Biochemist: How does a minibinder grip a surface where exposed aromatic rings sit among polar and positively charged side chains? That is the problem posed by this excisionase from Actinomycetes.

The target is: MSTDRLWTLQELAKFLGVPTQSIYQMNWKGTGPRSYKVGRHRRYDPRDVQQWLETRSSDAGSGR

The starting binder is: SGLTLEQVMNVLFKLYGEEIEELGFEPNGKSKTERAVLALEIAIRITEKPKYREIVKEHPHLRKLAKKFLKIQKAKLAAEKAAAQ

Structural biologist: The structures and outcomes here are computed, not measured, so real binding may differ. Each design is compared with its parent, the best one so far.

Biochemist: Binder G17 grazes target Y24, loop residue N28 hydrogen-bonds to target S35, and A83 makes no lasting contact. Does G17→P + N28→D + A83→K hold on more tightly?

Structural biologist: Seemingly not; its predicted grip loosens. P17 rests against Y24, but binder F13 and E18 lose that ring, and D28 only brushes S35. Either loss could matter.

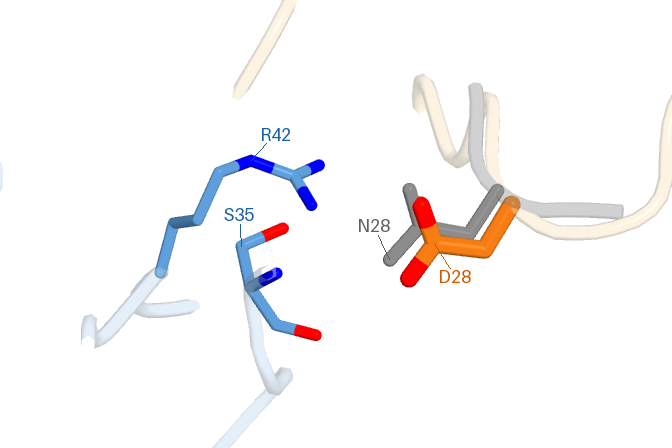
N28→D beside target S35 and R42, with the old side chain gray, the new one orange and target residues blue. Dashes in these pictures mark polar contacts in a single prediction; the text follows the consensus of the predictions, so the two can differ.

Biochemist: Binder F13 lies against target Y24 and W28, while E21 and E26 form salt bridges with target R42. Would F13→I + E21→N + E26→Q gain or lose affinity?

Structural biologist: It is predicted to lose affinity. I13 trades W28 for target Q25. The amides find hydrogen bonds, but these probably cannot replace the charge pairing.

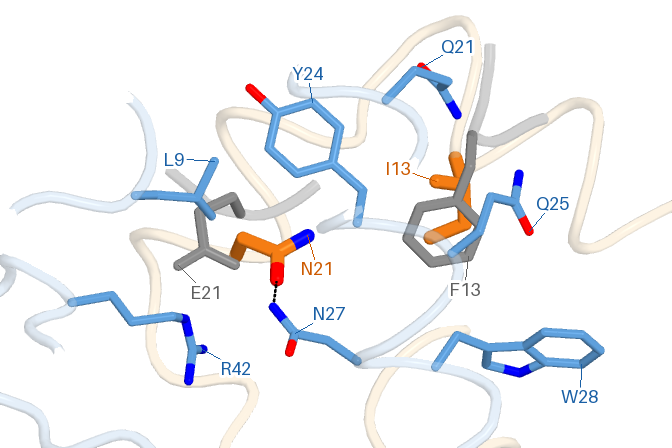
E21→N and F13→I near target Y24, N27, W28 and R42.

Biochemist: Binder E6 touches target K29, L23 has no stable contact, and N28 bonds to target S35. How do you rate E6→L + L23→V + N28→L?

Structural biologist: Harmful, most likely. The binder cannot be placed reliably, so contacts offer no explanation.

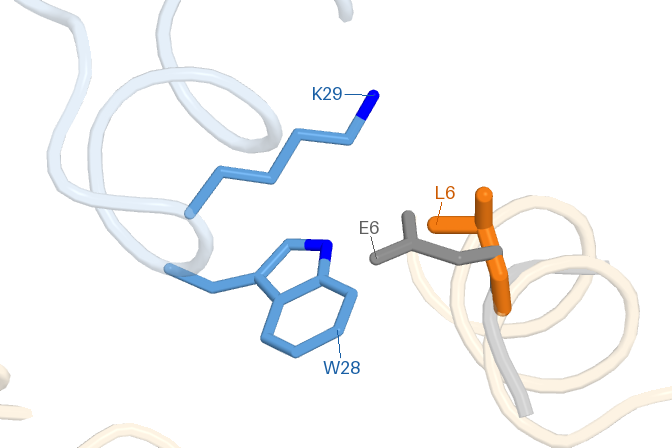
E6→L near target W28 and K29.

Biochemist: N10, in the binder's first helix, just reaches target Q25 and K29. Does N10→D tighten the hold?

Structural biologist: Seemingly yes, by prediction, and this becomes the parent. D10 forms a salt bridge with K29, a hydrogen bond to target W28 and a backbone hydrogen bond with Q25. Aspartate adds charge without bulk, which plausibly suits a spot between a lysine and an indole NH.

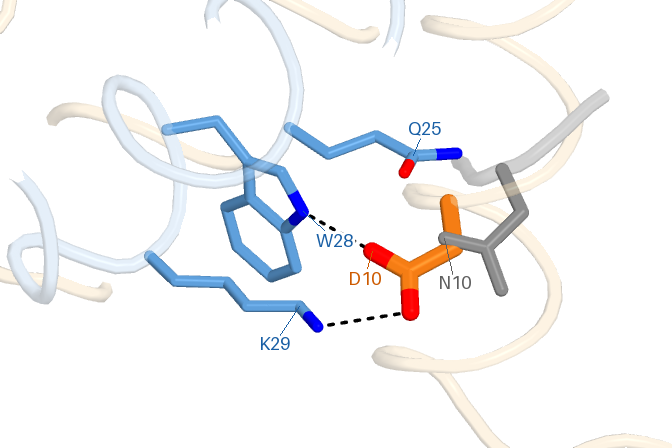
N10→D with target Q25, W28 and K29.

Biochemist: One turn along, binder K14 skims target Q21 and Q25. Is K14→Y likely to gain or lose affinity?

Structural biologist: Likely neither; predicted affinity holds, and the parent stays. Y14 leans on Q21, apparently adding little.

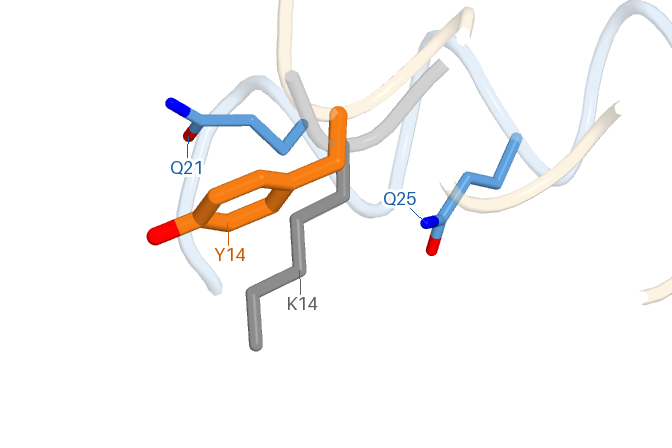
K14→Y beside target Q21 and Q25.

Biochemist: Binder E6, M9 and F13 all meet target W28. How would you rate E6→W + M9→W + F13→Y?

Structural biologist: Very harmful, most likely. No dependable binding arrangement emerges. Larger side chains may crowd W28, though none can be blamed individually.

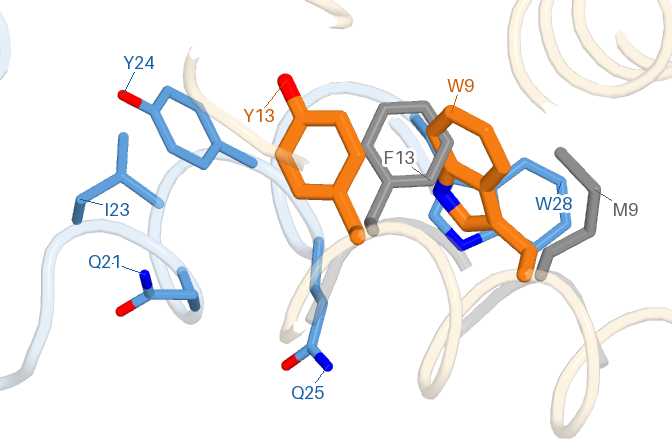
F13→Y and M9→W, overlaid on the parent's pose, near target Y24, Q25 and W28.

Biochemist: R35, in the binder's second helix, contacts target W28 and bonds to the backbone there and at K29. Binder K14, E26 and N28 meet target Q21, R42 and S35, respectively. Does K14→M + E26→M + N28→D + R35→M grip better?

Structural biologist: Seemingly not; the modelled grip loosens greatly, and the placement is uncertain. Methionine can reproduce neither E26's salt bridge nor R35's hydrogen bonds, which may contribute.

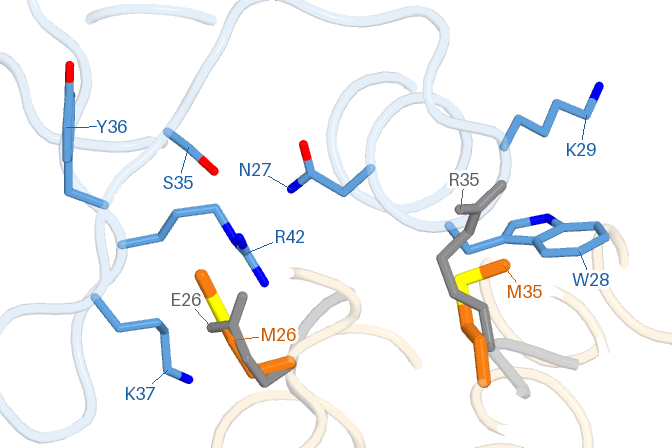
R35→M and E26→M near target W28, K29 and R42.

Biochemist: Binder F25 touches target W28 and makes a backbone hydrogen bond with R42. Binder K14, E18 and N28 adjoin target Q21, Y24 and S35. Assess K14→Q + E18→L + F25→I + N28→R.

Structural biologist: A large loss of affinity is expected, with no trustworthy geometry. Possible causes include removing F25's ring and putting a positive charge near R42.

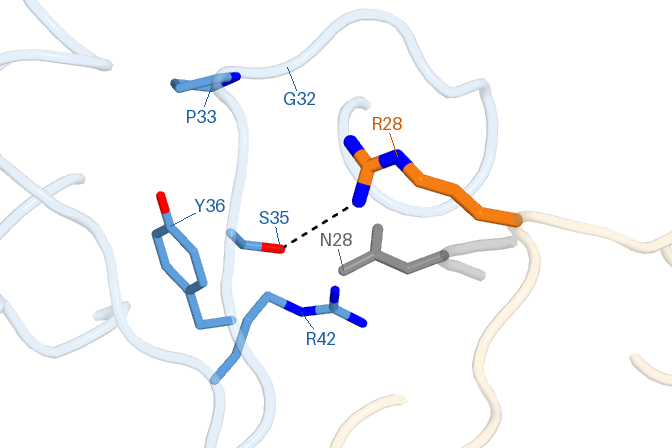
N28→R near target S35, Y36 and R42.

Biochemist: Binder D10 bonds to target Q25, W28 and K29, F13 covers the target's aromatic rings, and E21 pairs with target R42. Rate D10→E + F13→I + E21→Q.

Structural biologist: Strongly harmful, most likely. I13 still reaches both rings, but E10 merely grazes Q25, and Q21 of the binder swaps the salt bridge for a hydrogen bond to target N27. Glutamate may be too long for position 10, despite its charge.

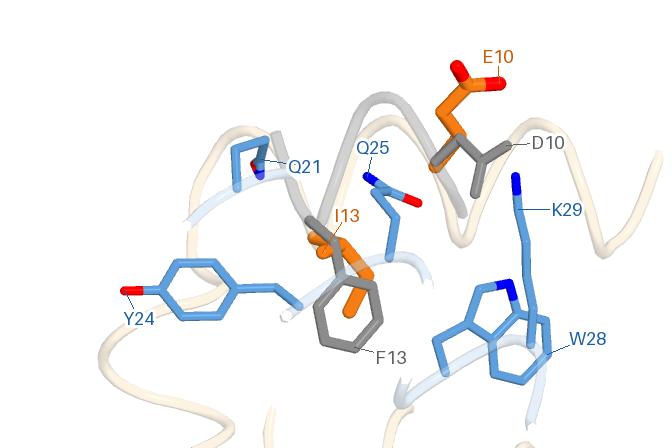
F13→I and D10→E with target Y24, Q25, W28 and K29.

Biochemist: Binder L5 and V11 lack lasting contacts, K14 skims target Q21, and E26 pairs with target R42. Does L5→F + V11→L + K14→Y + E26→D hold more tightly?

Structural biologist: The prediction says yes, and all four carry forward. F5 reaches target W28, Y14 rests on Q21, and D26 keeps the salt bridge while touching target K37. L11 stays uninvolved, and binder N28 retains only its bond to the backbone of target S35. Since K14→Y alone changes little, the other substitutions probably contribute, perhaps by covering more of W28.

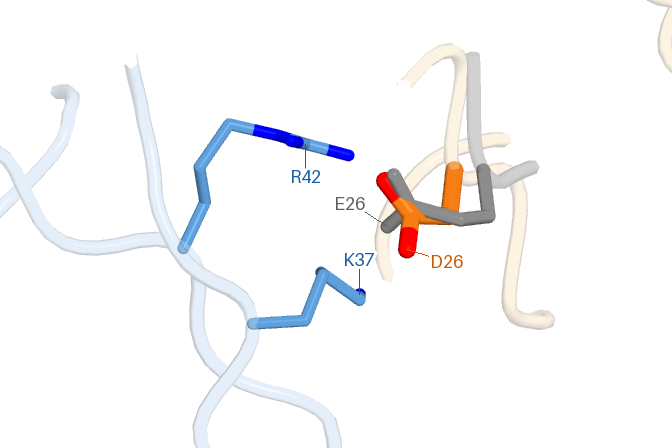
E26→D beside target K37 and R42.

Biochemist: In the binder loop, P27 touches target N27 and N28 bonds to target S35; binder L23 and E58 have no regular partner. Would L23→M + P27→F + N28→D + E58→K gain or lose affinity?

Structural biologist: It is predicted to lose a great deal. F27 contacts N27 and target R42, and D28 pairs with R42 instead of bonding to S35. Binder D26 loses its own salt bridge, suggesting that the acids compete.

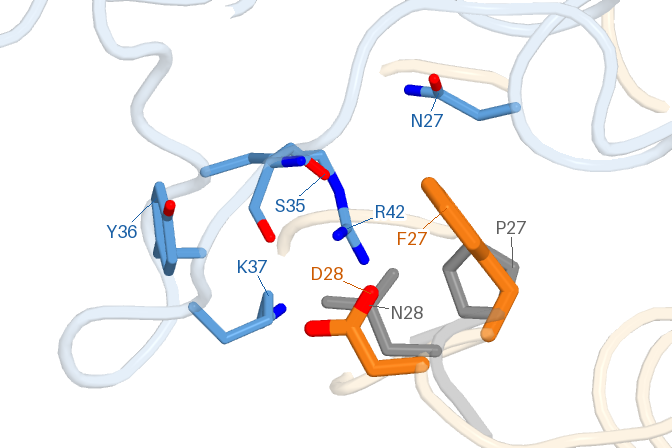
N28→D and P27→F near target N27, S35 and R42.

Biochemist: Binder D10 engages target Q25, W28 and K29, while E22 and A36 lightly touch target R40 and W28. Your rating of D10→N + E22→K + A36→G?

Structural biologist: Harmful, most likely. K22 and G36 remain marginal, and N10 keeps only the backbone bond with Q25. That fits the earlier benefit of aspartate here.

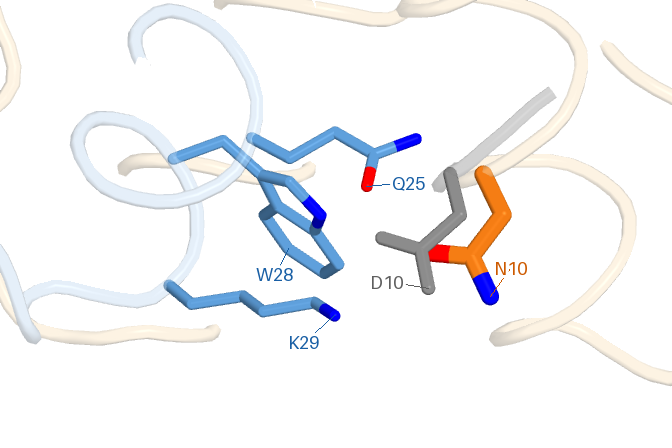
D10→N with target Q25, W28 and K29.

Biochemist: Binder E21 lies against target Y24 and pairs with R42. Does E21→R strengthen the grip?

Structural biologist: Seemingly not; the computed grip is far looser, with no reliable placement. Reversing the charge probably turns attraction to R42 into repulsion.

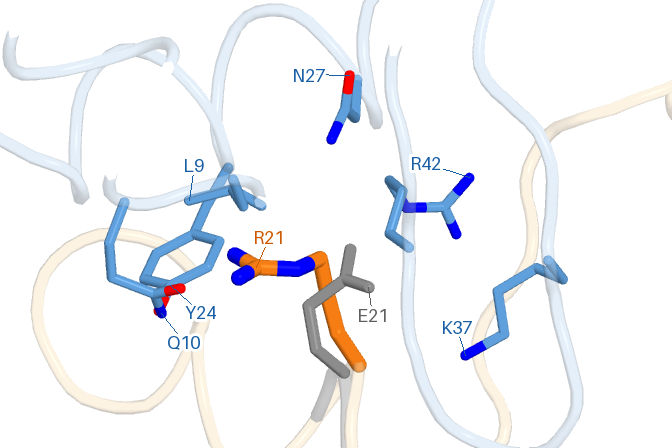
E21→R, overlaid on the parent's pose, near target Y24 and R42.

Biochemist: Binder E18, N28 and K32 contact target Y24, S35 and W28, respectively; F69 has no stable target contact. Assess E18→D + N28→D + K32→L + F69→A.

Structural biologist: Affinity is expected to fall. D18 hydrogen-bonds to Y24 and L32 stays against W28. D28 again pairs with target R42, which loses its packing with binder E21 and its backbone bond with F25. That rearrangement may be costly, and shrinking F69 could also disturb the fold.

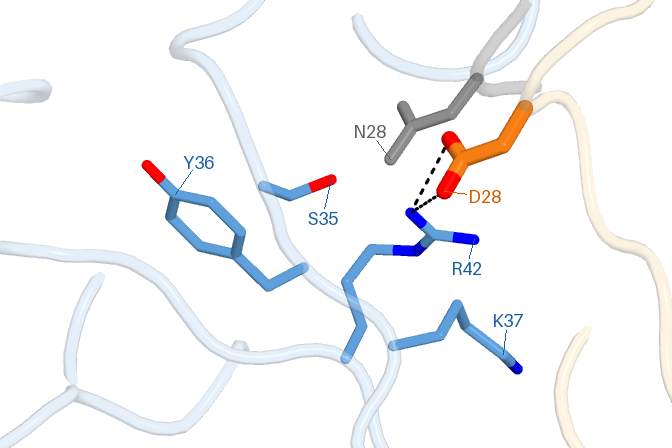
N28→D near target S35, K37 and R42.

Biochemist: Binder E6 and M9 flank target W28, and D26 meets target K37 and R42. Rate E6→D + M9→Q + D26→G.

Structural biologist: Severely harmful, most likely. The complex is too uncertain to read, but the design gives up both a greasy neighbour of W28 and an acid beside R42, either of which could hurt.

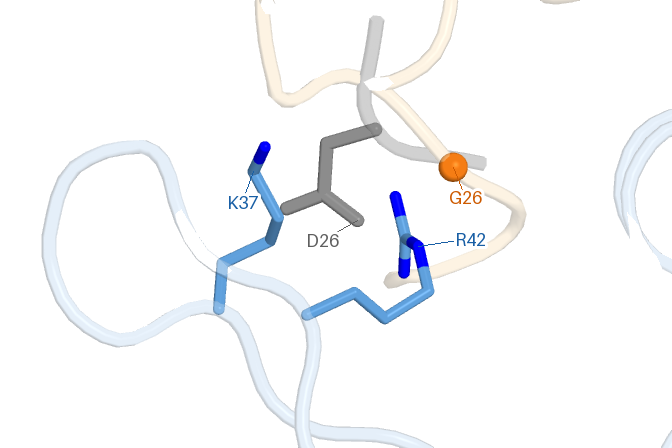
D26→G, overlaid on the parent's pose, beside target K37 and R42.

Biochemist: K81, in the binder's fourth helix, has no persistent target contact. Does K81→R hold on more tightly?

Structural biologist: Seemingly not; its predicted grip stays similar, so the parent stands. R81 keeps the charge and likewise finds no target partner.

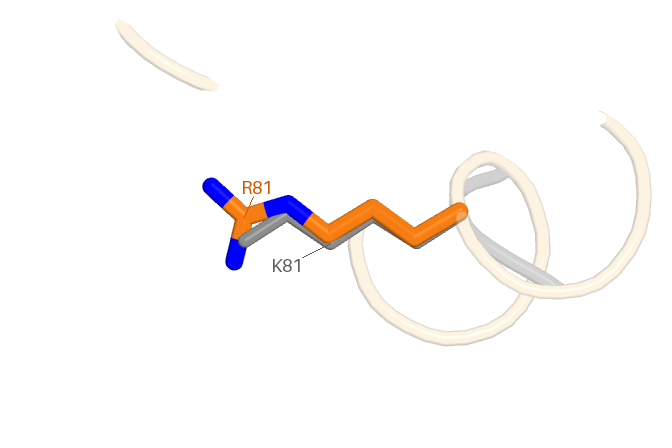
K81→R, with no target residue near enough to draw.

Biochemist: Binder L38 and A39, in the second helix, and K49, in a loop, also lack steady contacts. Would L38→Q + A39→G + K49→M gain or lose affinity?

Structural biologist: It is predicted to gain, and the substitutions are kept. None engages the target, although binder F25 now also touches target N27. The contacts do not really explain the gain, which may be indirect.

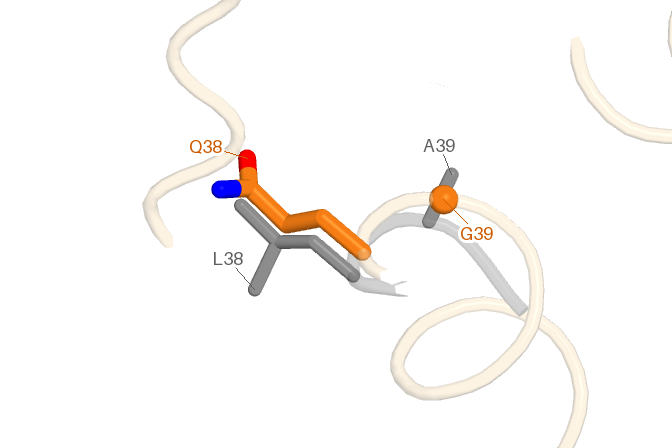
L38→Q and A39→G, with no target residue near enough to draw.

Biochemist: Which design comes out best overall?

Structural biologist: That one, which is predicted to bind far better than the start, with a confidently modelled interface. It carries L5→F + N10→D + V11→L + K14→Y + E26→D + L38→Q + A39→G + K49→M.

Its sequence is: SGLTFEQVMDLLFYLYGEEIEELGFDPNGKSKTERAVQGLEIAIRITEMPKYREIVKEHPHLRKLAKKFLKIQKAKLAAEKAAAQ

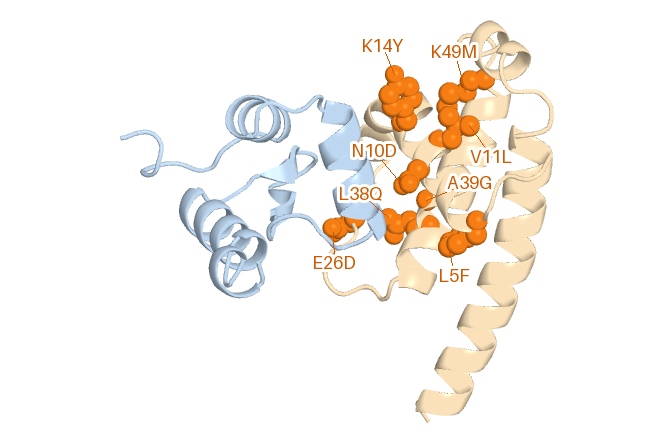
The whole final complex, with the target pale blue, the binder pale orange and side chains that differ from the start as orange spheres.

Biochemist: What does this target want from a binder?

Structural biologist: The predictions favor surrounding target W28 with hydrophobic side chains, here binder F5, M9, F13 and F25, supported by the long side chains of E6, K32 and R35. Binder R35 also hydrogen-bonds to the target backbone, while F13 and E18 cover target Y24.

They also favor precisely placed acids: aspartate at binder position 10 for target W28 and K29, and E21 and D26 for target R42. Positions 10 and 21 have the clearest evidence, because single substitutions isolate them.

They disfavor a positive charge at 21, enlarging 6, 9 and 13 together, and removing the acids that face R42. Asparagine looks safest at binder position 28, bonded to target S35: every design replacing it fares worse, even when a new salt bridge forms, though other substitutions always come along.